The target, a glutaredoxin domain-containing protein from Eubacteriales: MKVIMYGTLICEDCVEALKVLEEKKIDVDFRDFNEKTENIKGFLKYRDELAMFDEIKKENKIGIPCFVLEDETITLDVEEVMKKAECE

The starting design, a 94-residue minibinder: SSSSSFFFLSKANAAIILSFFNVIEEEFYRKIDEPTEEARELFEKIKELLQEKGKEEVSSEVFDLLRDLLRAIERGDAEEVIKVLKAIIEALED

Modelled complex:
Amino acid sequence: MKVIMYGTLICEDCVEALKVLEEKKIDVDFRDFNEKTENIKGFLKYRDELAMFDEIKKENKIGIPCFVLEDETITLDVEEVMKKAECE
Amino acid sequence: SSSSSFFFLSKANAAIILSFFNVIEEEFYRKIDEPTEEARELFEKIKELLQEKGKEEVSSEVFDLLRDLLRAIERGDAEEVIKVLKAIIEALED
């Protein structure tokens, strides 16, 4: 299973998510914000458009790591990613 | 277990925002041949403010401003870049 992850290695949650997903042999396409602005723009498009981020903004959170699954499902929960991988 | 106790999503802290800002700044200098001294000073001021804050929480409103900044850079709208940079400073000093 392949998953896109938006984030940065400065974020501890992103680092731990990568470790967990790598242990599960999940293929992670890491869209690192520190690499190029296209990755930032890609994430902000979701953050601006999706209601799931309304609560994130109220809590003064960034919303990373952010996962985009092969079926285009978007989730902030690494456990949801792992559950999908188990069903493959 | 169905518990989602792995991690709480990170608060908007200045270190993470600074990393975004550095990448956007690189894009600004790549796209703009002769940036004004005013723009240079505003970019430096914002980096100083974010560095001073370290891992302190900042308003997530700053992300909306980073989006606006990136869009202004992509359009080559130098006046809008300056306006957004000033708004970022206001959000950080608030």

The site has two neighboring parts. The target's E59–G63 loop and nearby D13 offer hydrogen bonds to the binder's N-terminal loop. Beside them, target F33, I40, L44 and I62 form a nonpolar surface, edged by T37, K41, R47 and D48, against which the binder lays helices 1 and 3.

All structures and outcomes here are a model's predictions, plausible but untested by experiment. Each mutant is made from the incumbent, the best binder so far, and compared with it.

## A15M + E27N

A15M + E27N is expected to weaken binding. Both mutations lie in helix 1. Binder A15 only grazes target I10, and methionine finds no lasting partner, while residue 27 leaves target T37 for I10. The binder shifts, pulling its I16 off target C11 and its V23 off target K36 and T37. That lost packing may be the cost, though neither mutation can be singled out.

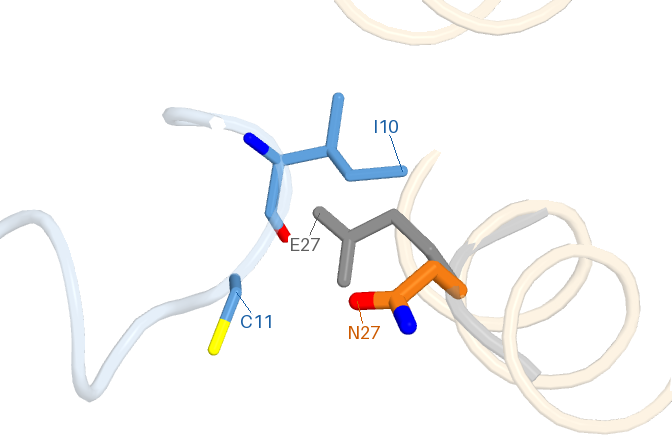
E27N near target I10 and C11, with the old binder laid onto the new pose; the old side chain is gray, the new one orange and target residues blue. These views use one predicted model apiece and draw its polar contacts as dashes; some don't hold up in repeat predictions, and the text doesn't count them.

## F8A + S60D

Engineered into the incumbent, F8A + S60D tightens predicted binding, and both mutations are carried forward. Binder F8 has no steady contact, whereas alanine settles against target G63 and L76. In helix 3, residue 60 trades its contacts with target N60 for a salt bridge to R47 and packing against K57. A better fit in the loop and the new charge pair could each contribute.

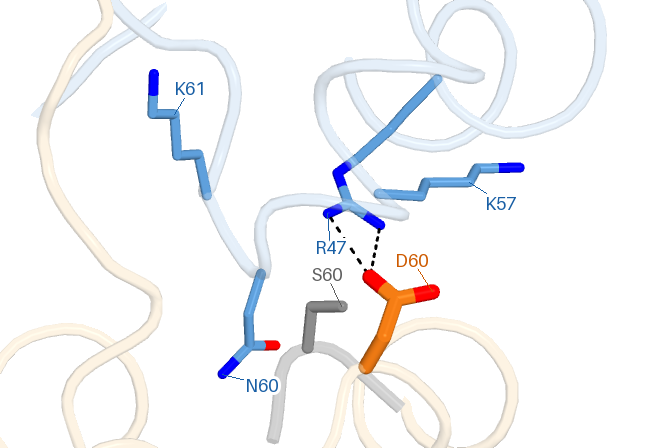
S60D with target R47, K57, N60 and K61.

## V58T

If you make V58T, in the loop before helix 3, predicted binding goes down sharply. The backbone hydrogen bond to target N60 survives. Elsewhere some packing is gained, while binder A12 stops packing against target N60 and binder D60 leaves target K57. These small exchanges do not readily explain so large a drop.

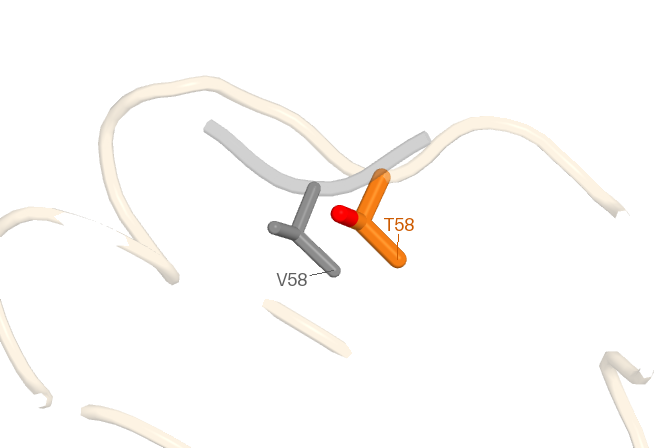
V58T, with no target residue close enough to draw.

## K11A

K11A is computed to be strongly unfavorable. The lysine hydrogen-bonds to the backbone of target E59; alanine cannot, and merely brushes target N60, K61 and I62. The pose shifts, and binder F7 loses target E16, A17 and V78, suggesting that the lysine anchors the N-terminal loop.

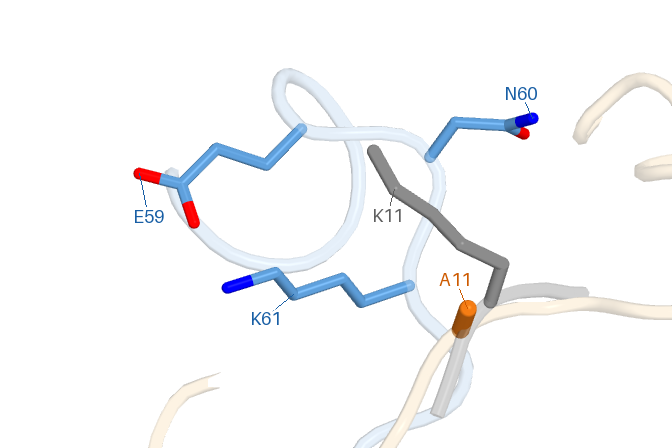
K11A with target E59, N60 and K61.

## I16T + F63R

For I16T + F63R, modelled affinity declines steeply from the incumbent. Binder I16 and F63 converge on target I62 from helices 1 and 3, and F63 also lies against target R47. The mutant cannot be placed reliably, so there are no new contacts to read. Polar replacements probably disrupt this hydrophobic cluster, but the damage cannot be divided between them.

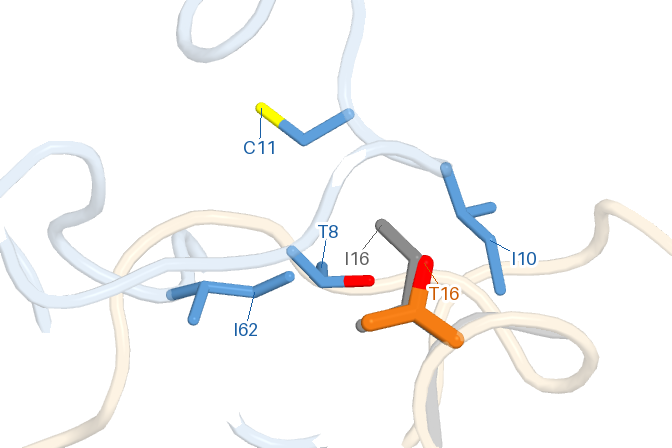
I16T laid onto the earlier design's pose, with target T8, I10, C11 and I62.

## L9N

Predicted binding under L9N is improved, and this mutant becomes the incumbent. The loop residue keeps its backbone hydrogen bond to target D13, and the new amide adds one to target K61, which a leucine side chain cannot do. That apparently outweighs the loss of binder S10's side-chain bond to target D13.

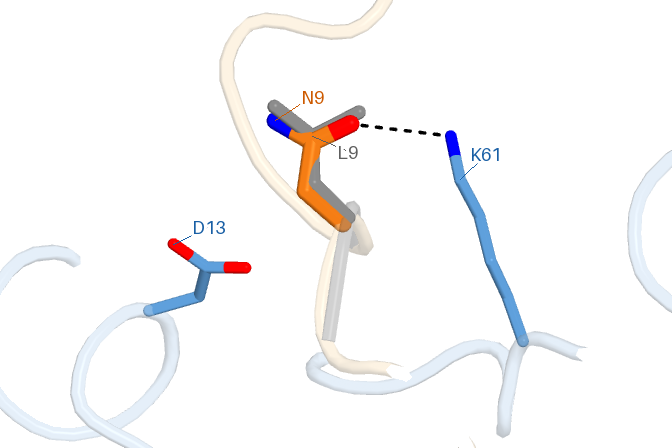
L9N with target D13 and K61.

## K11S

K11S is expected to weaken binding greatly. Like alanine, serine loses the bond to the backbone of target E59 and only skims N60, K61 and I62. Binder N9 also lets go of target K61. Polarity alone seems insufficient here; the position probably needs lysine's reach, and perhaps its charge.

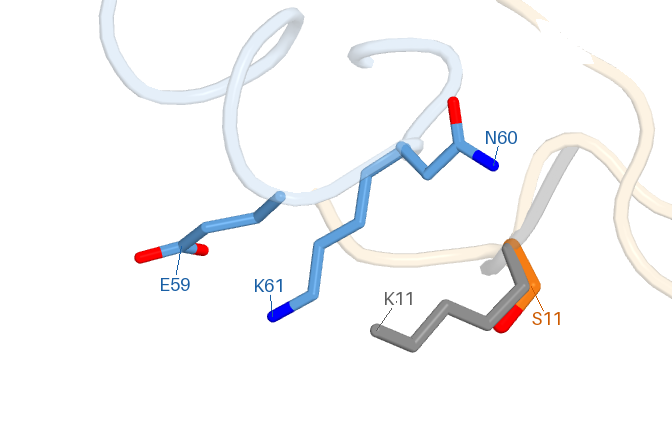
K11S with target E59, N60 and K61.

## L66K

Introduced into the incumbent, L66K loosens modelled binding severely. This helix 3 leucine hardly meets target L44, yet the mutant has no dependable bound pose. So little direct contact cannot account for that. More likely the leucine supports the binder's own hydrophobic packing, where a charge would be costly.

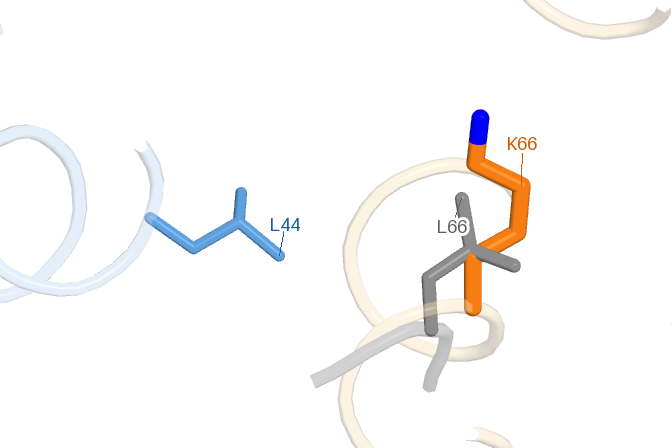
L66K with target L44.

## A12S + D60T

If you make A12S + D60T, predicted binding goes down. Binder residue 12 keeps its backbone bond to target N60 but packs against I62 instead. Threonine at binder position 60 gives up target R47 and K57 and returns to N60. Binder D64 takes over a salt bridge to target R47, but the bond from binder N9 to target K61 is lost. Either mutation could be responsible.

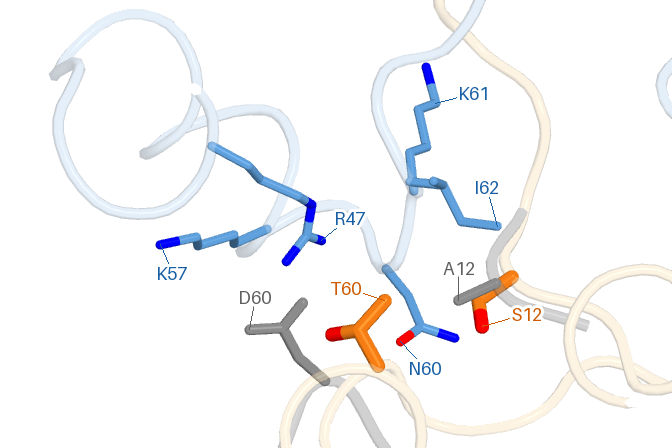
D60T and A12S with target R47, K57, N60, K61 and I62.

## A12L

A12L comes out unfavorable in the model. Leucine retains alanine's backbone bond and packing with target N60 and adds contact with I62, while binder D60 slips off target K57. The extra bulk may crowd the meeting point of the loop and helix 3, although the contacts alone do not settle it.

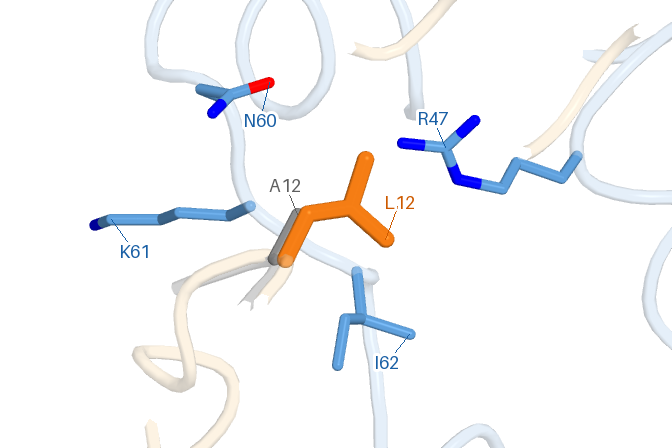
A12L with target R47, N60, K61 and I62.

## L70I

With L70I, predicted affinity shows no real departure from the incumbent, so leucine stays. Both isomers reach from helix 3 to target T37, I40 and K41, and a little added packing elsewhere brings no clear gain. The patch seems indifferent to where a hydrophobic side chain of this size branches.

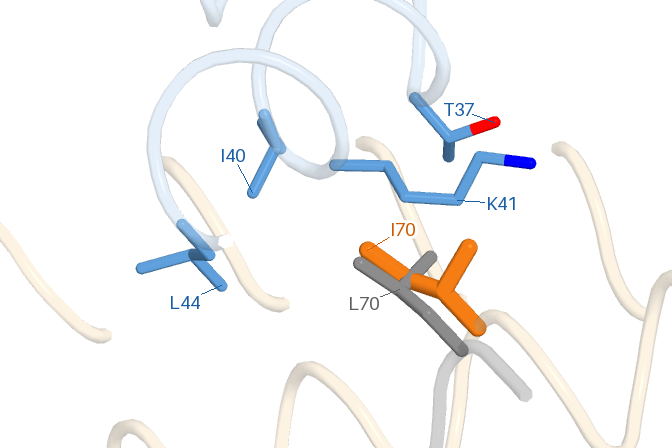
L70I with target T37, I40, K41 and L44.

## D60Y

Modelled binding under D60Y is badly impaired. Tyrosine lies against target R47 and K57 and makes a backbone hydrogen bond to N60, but the salt bridge is gone. The binder's N-terminal loop also rearranges, gaining some contacts while A8 loses its packing and N9 its bond to target K61. Together with the threonine mutant, this suggests that aspartate's charge matters.

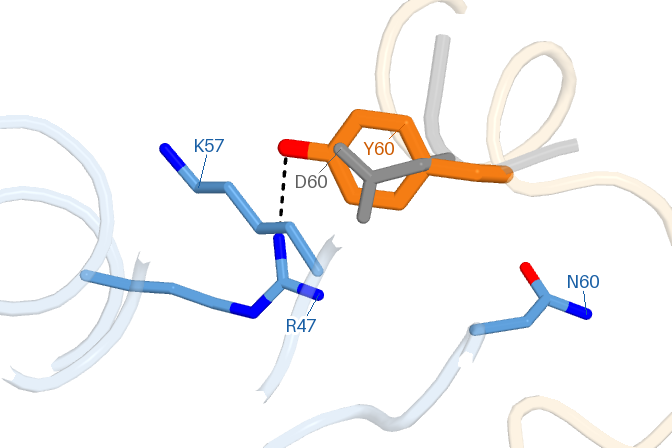
D60Y with target R47, K57 and N60.

## A8R + E27R

A8R + E27R is expected to weaken binding substantially. At binder position 8, arginine abandons target G63 and L76 for a glancing contact with D13. At 27 it still rests on target T37, but binder F20 loses target I40. Arginine may be too large for the first spot or repelled by target K41 near the second; the pair does not tell us which.

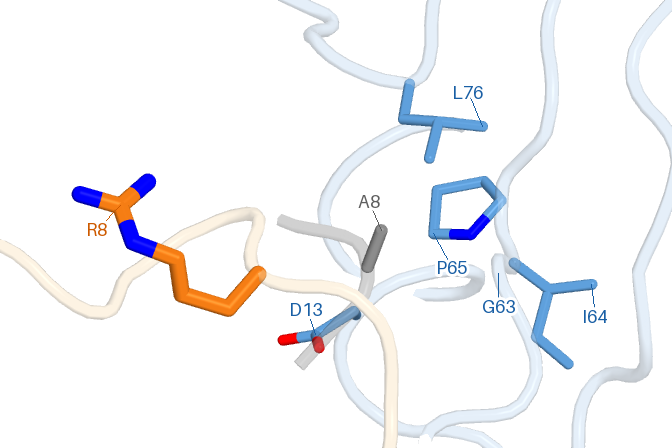
A8R with target D13, G63, I64, P65 and L76.

## L70S

Built into the incumbent, L70S loosens predicted binding markedly. Leucine covers target T37, I40 and K41, whereas serine scarcely reaches K41. New polar links, from binder S19 to target N34 and binder E27 to target K41, do not compensate. Since isoleucine is tolerated, nonpolar bulk looks like the requirement.

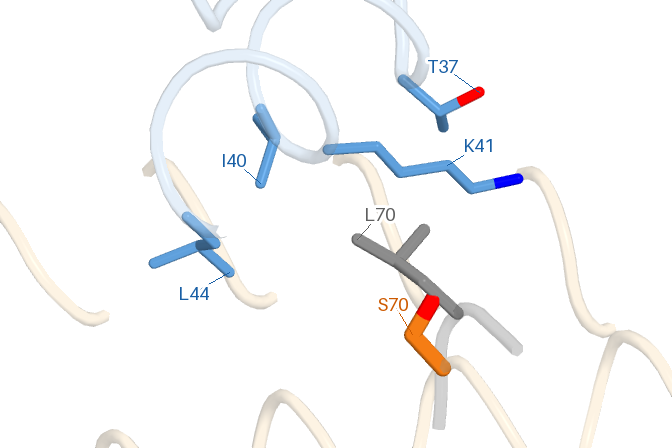
L70S with target T37, I40, K41 and L44.

## F20M

If you make F20M, predicted binding goes up, and the mutation is kept. Methionine covers target F33 and I40 just as the ring does. The gains lie nearby on helix 1, where binder I16 regains target C11 and binder S19 hydrogen-bonds to target N34. A slimmer, more flexible side chain may let the helix seat better.

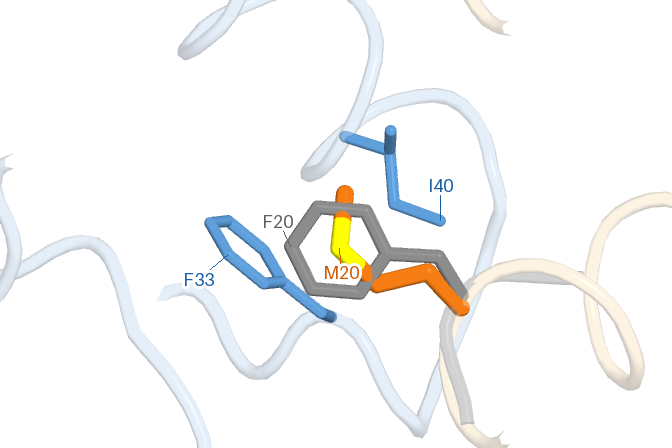
F20M with target F33 and I40.

## S10G + E27D

S10G + E27D is computed to be unfavorable. Binder S10 makes backbone hydrogen bonds to target D13 and I62, and glycine loses both. Aspartate at binder position 27 stays against target T37. The contacts point toward the loop, but this pair alone cannot assign the loss.

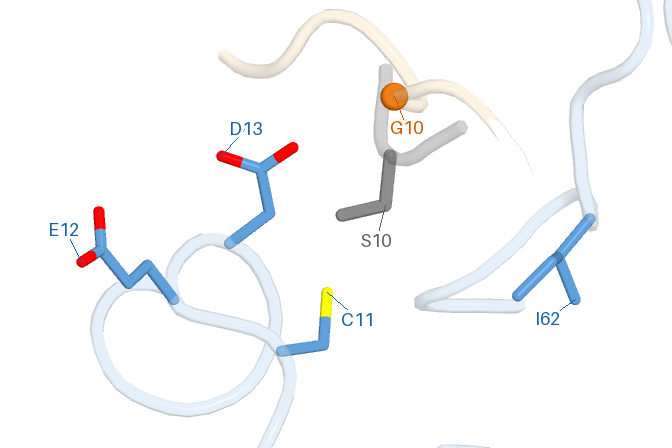
S10G in the double mutant, with target C11, E12, D13 and I62.

## S10G

For S10G alone, predicted affinity declines from the incumbent. The same backbone bonds disappear, along with binder N9's bond to target K61 and binder A12's packing against target N60. Glycine has the backbone atoms to make those bonds, so its added flexibility probably unsettles the loop.

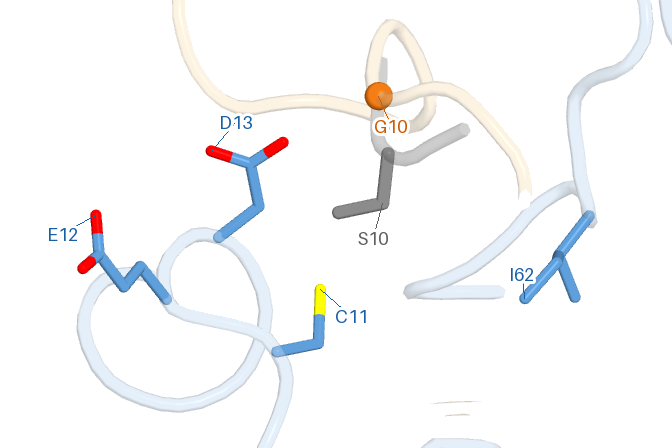
S10G with target C11, E12, D13 and I62.

## E27D + F28Y

Computed binding under E27D + F28Y is impaired. Binder residue 27 keeps target T37, and neither ring at 28 makes a lasting target contact. Binder K31 now approaches target K41, so repulsion between the lysines may contribute, perhaps through a small adjustment of helix 1.

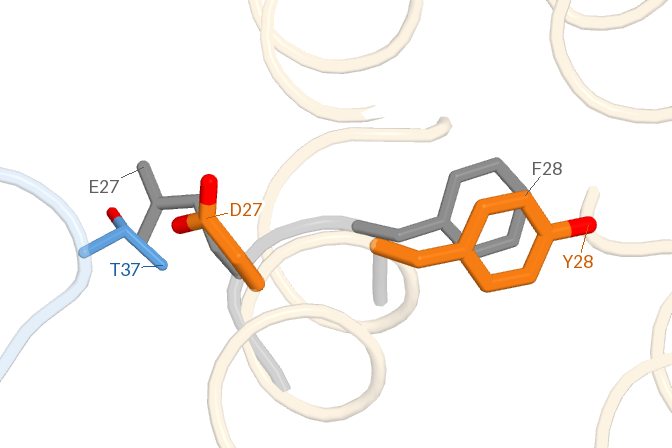
E27D and F28Y with target T37.

## E27D

E27D is expected to leave binding about as it is, and glutamate stays. The shorter acid still packs against target T37, so its length seems unimportant. This points to S10G and F28Y as the likely liabilities in their respective pairs.

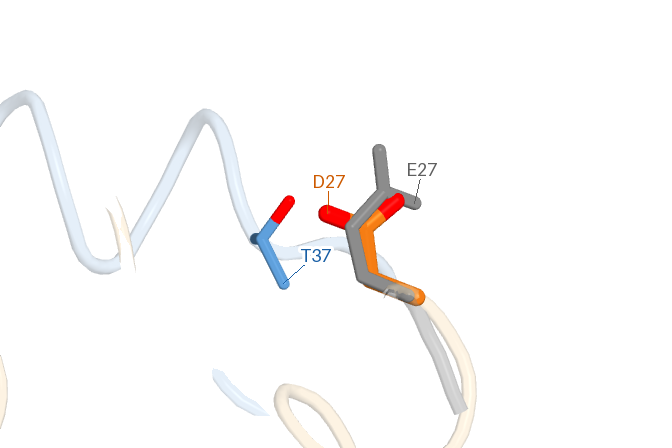
E27D with target T37.

## The resulting design

The best design overall carries F8A + L9N + F20M + S60D. It is predicted to bind far better than the start, with a confidently modelled interface.

Its sequence: SSSSSFFANSKANAAIILSMFNVIEEEFYRKIDEPTEEARELFEKIKELLQEKGKEEVSDEVFDLLRDLLRAIERGDAEEVIKVLKAIIEALED

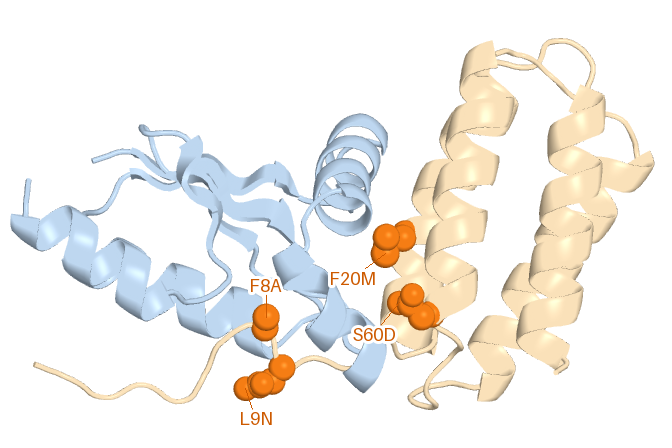
The final complex, with the target pale blue, the binder pale orange and side chains that differ from the start as orange spheres.

## What this target wants

The predictions favor a well-ordered binder loop running along target D13 and E59–I62. Binder N9 supplies an amide for target K61, S10 and A12 pair with the target backbone, and K11 reaches the backbone of target E59. Alanine is preferred at binder position 12 and seems to suit 8, though that position changes only in pairs.

On the binder's helices, they favor nonpolar side chains: I16 and F63 around target I62, flexible M20 on target F33 and I40, and leucine or isoleucine at 70 over target T37, I40 and K41. At the edge, binder D60 complements target R47. Binder V23 adds packing, and R67 and E74 form salt bridges with target D48 and K41, but these three are never varied. Either acid serves at binder position 27.

In the binder, the predictions argue against shortening K11, putting glycine at 10, removing the charge at 60, or making the hydrophobic helix positions polar. They also favor leaving F28, V58 and L66 alone, even though those side chains make little contact with the target.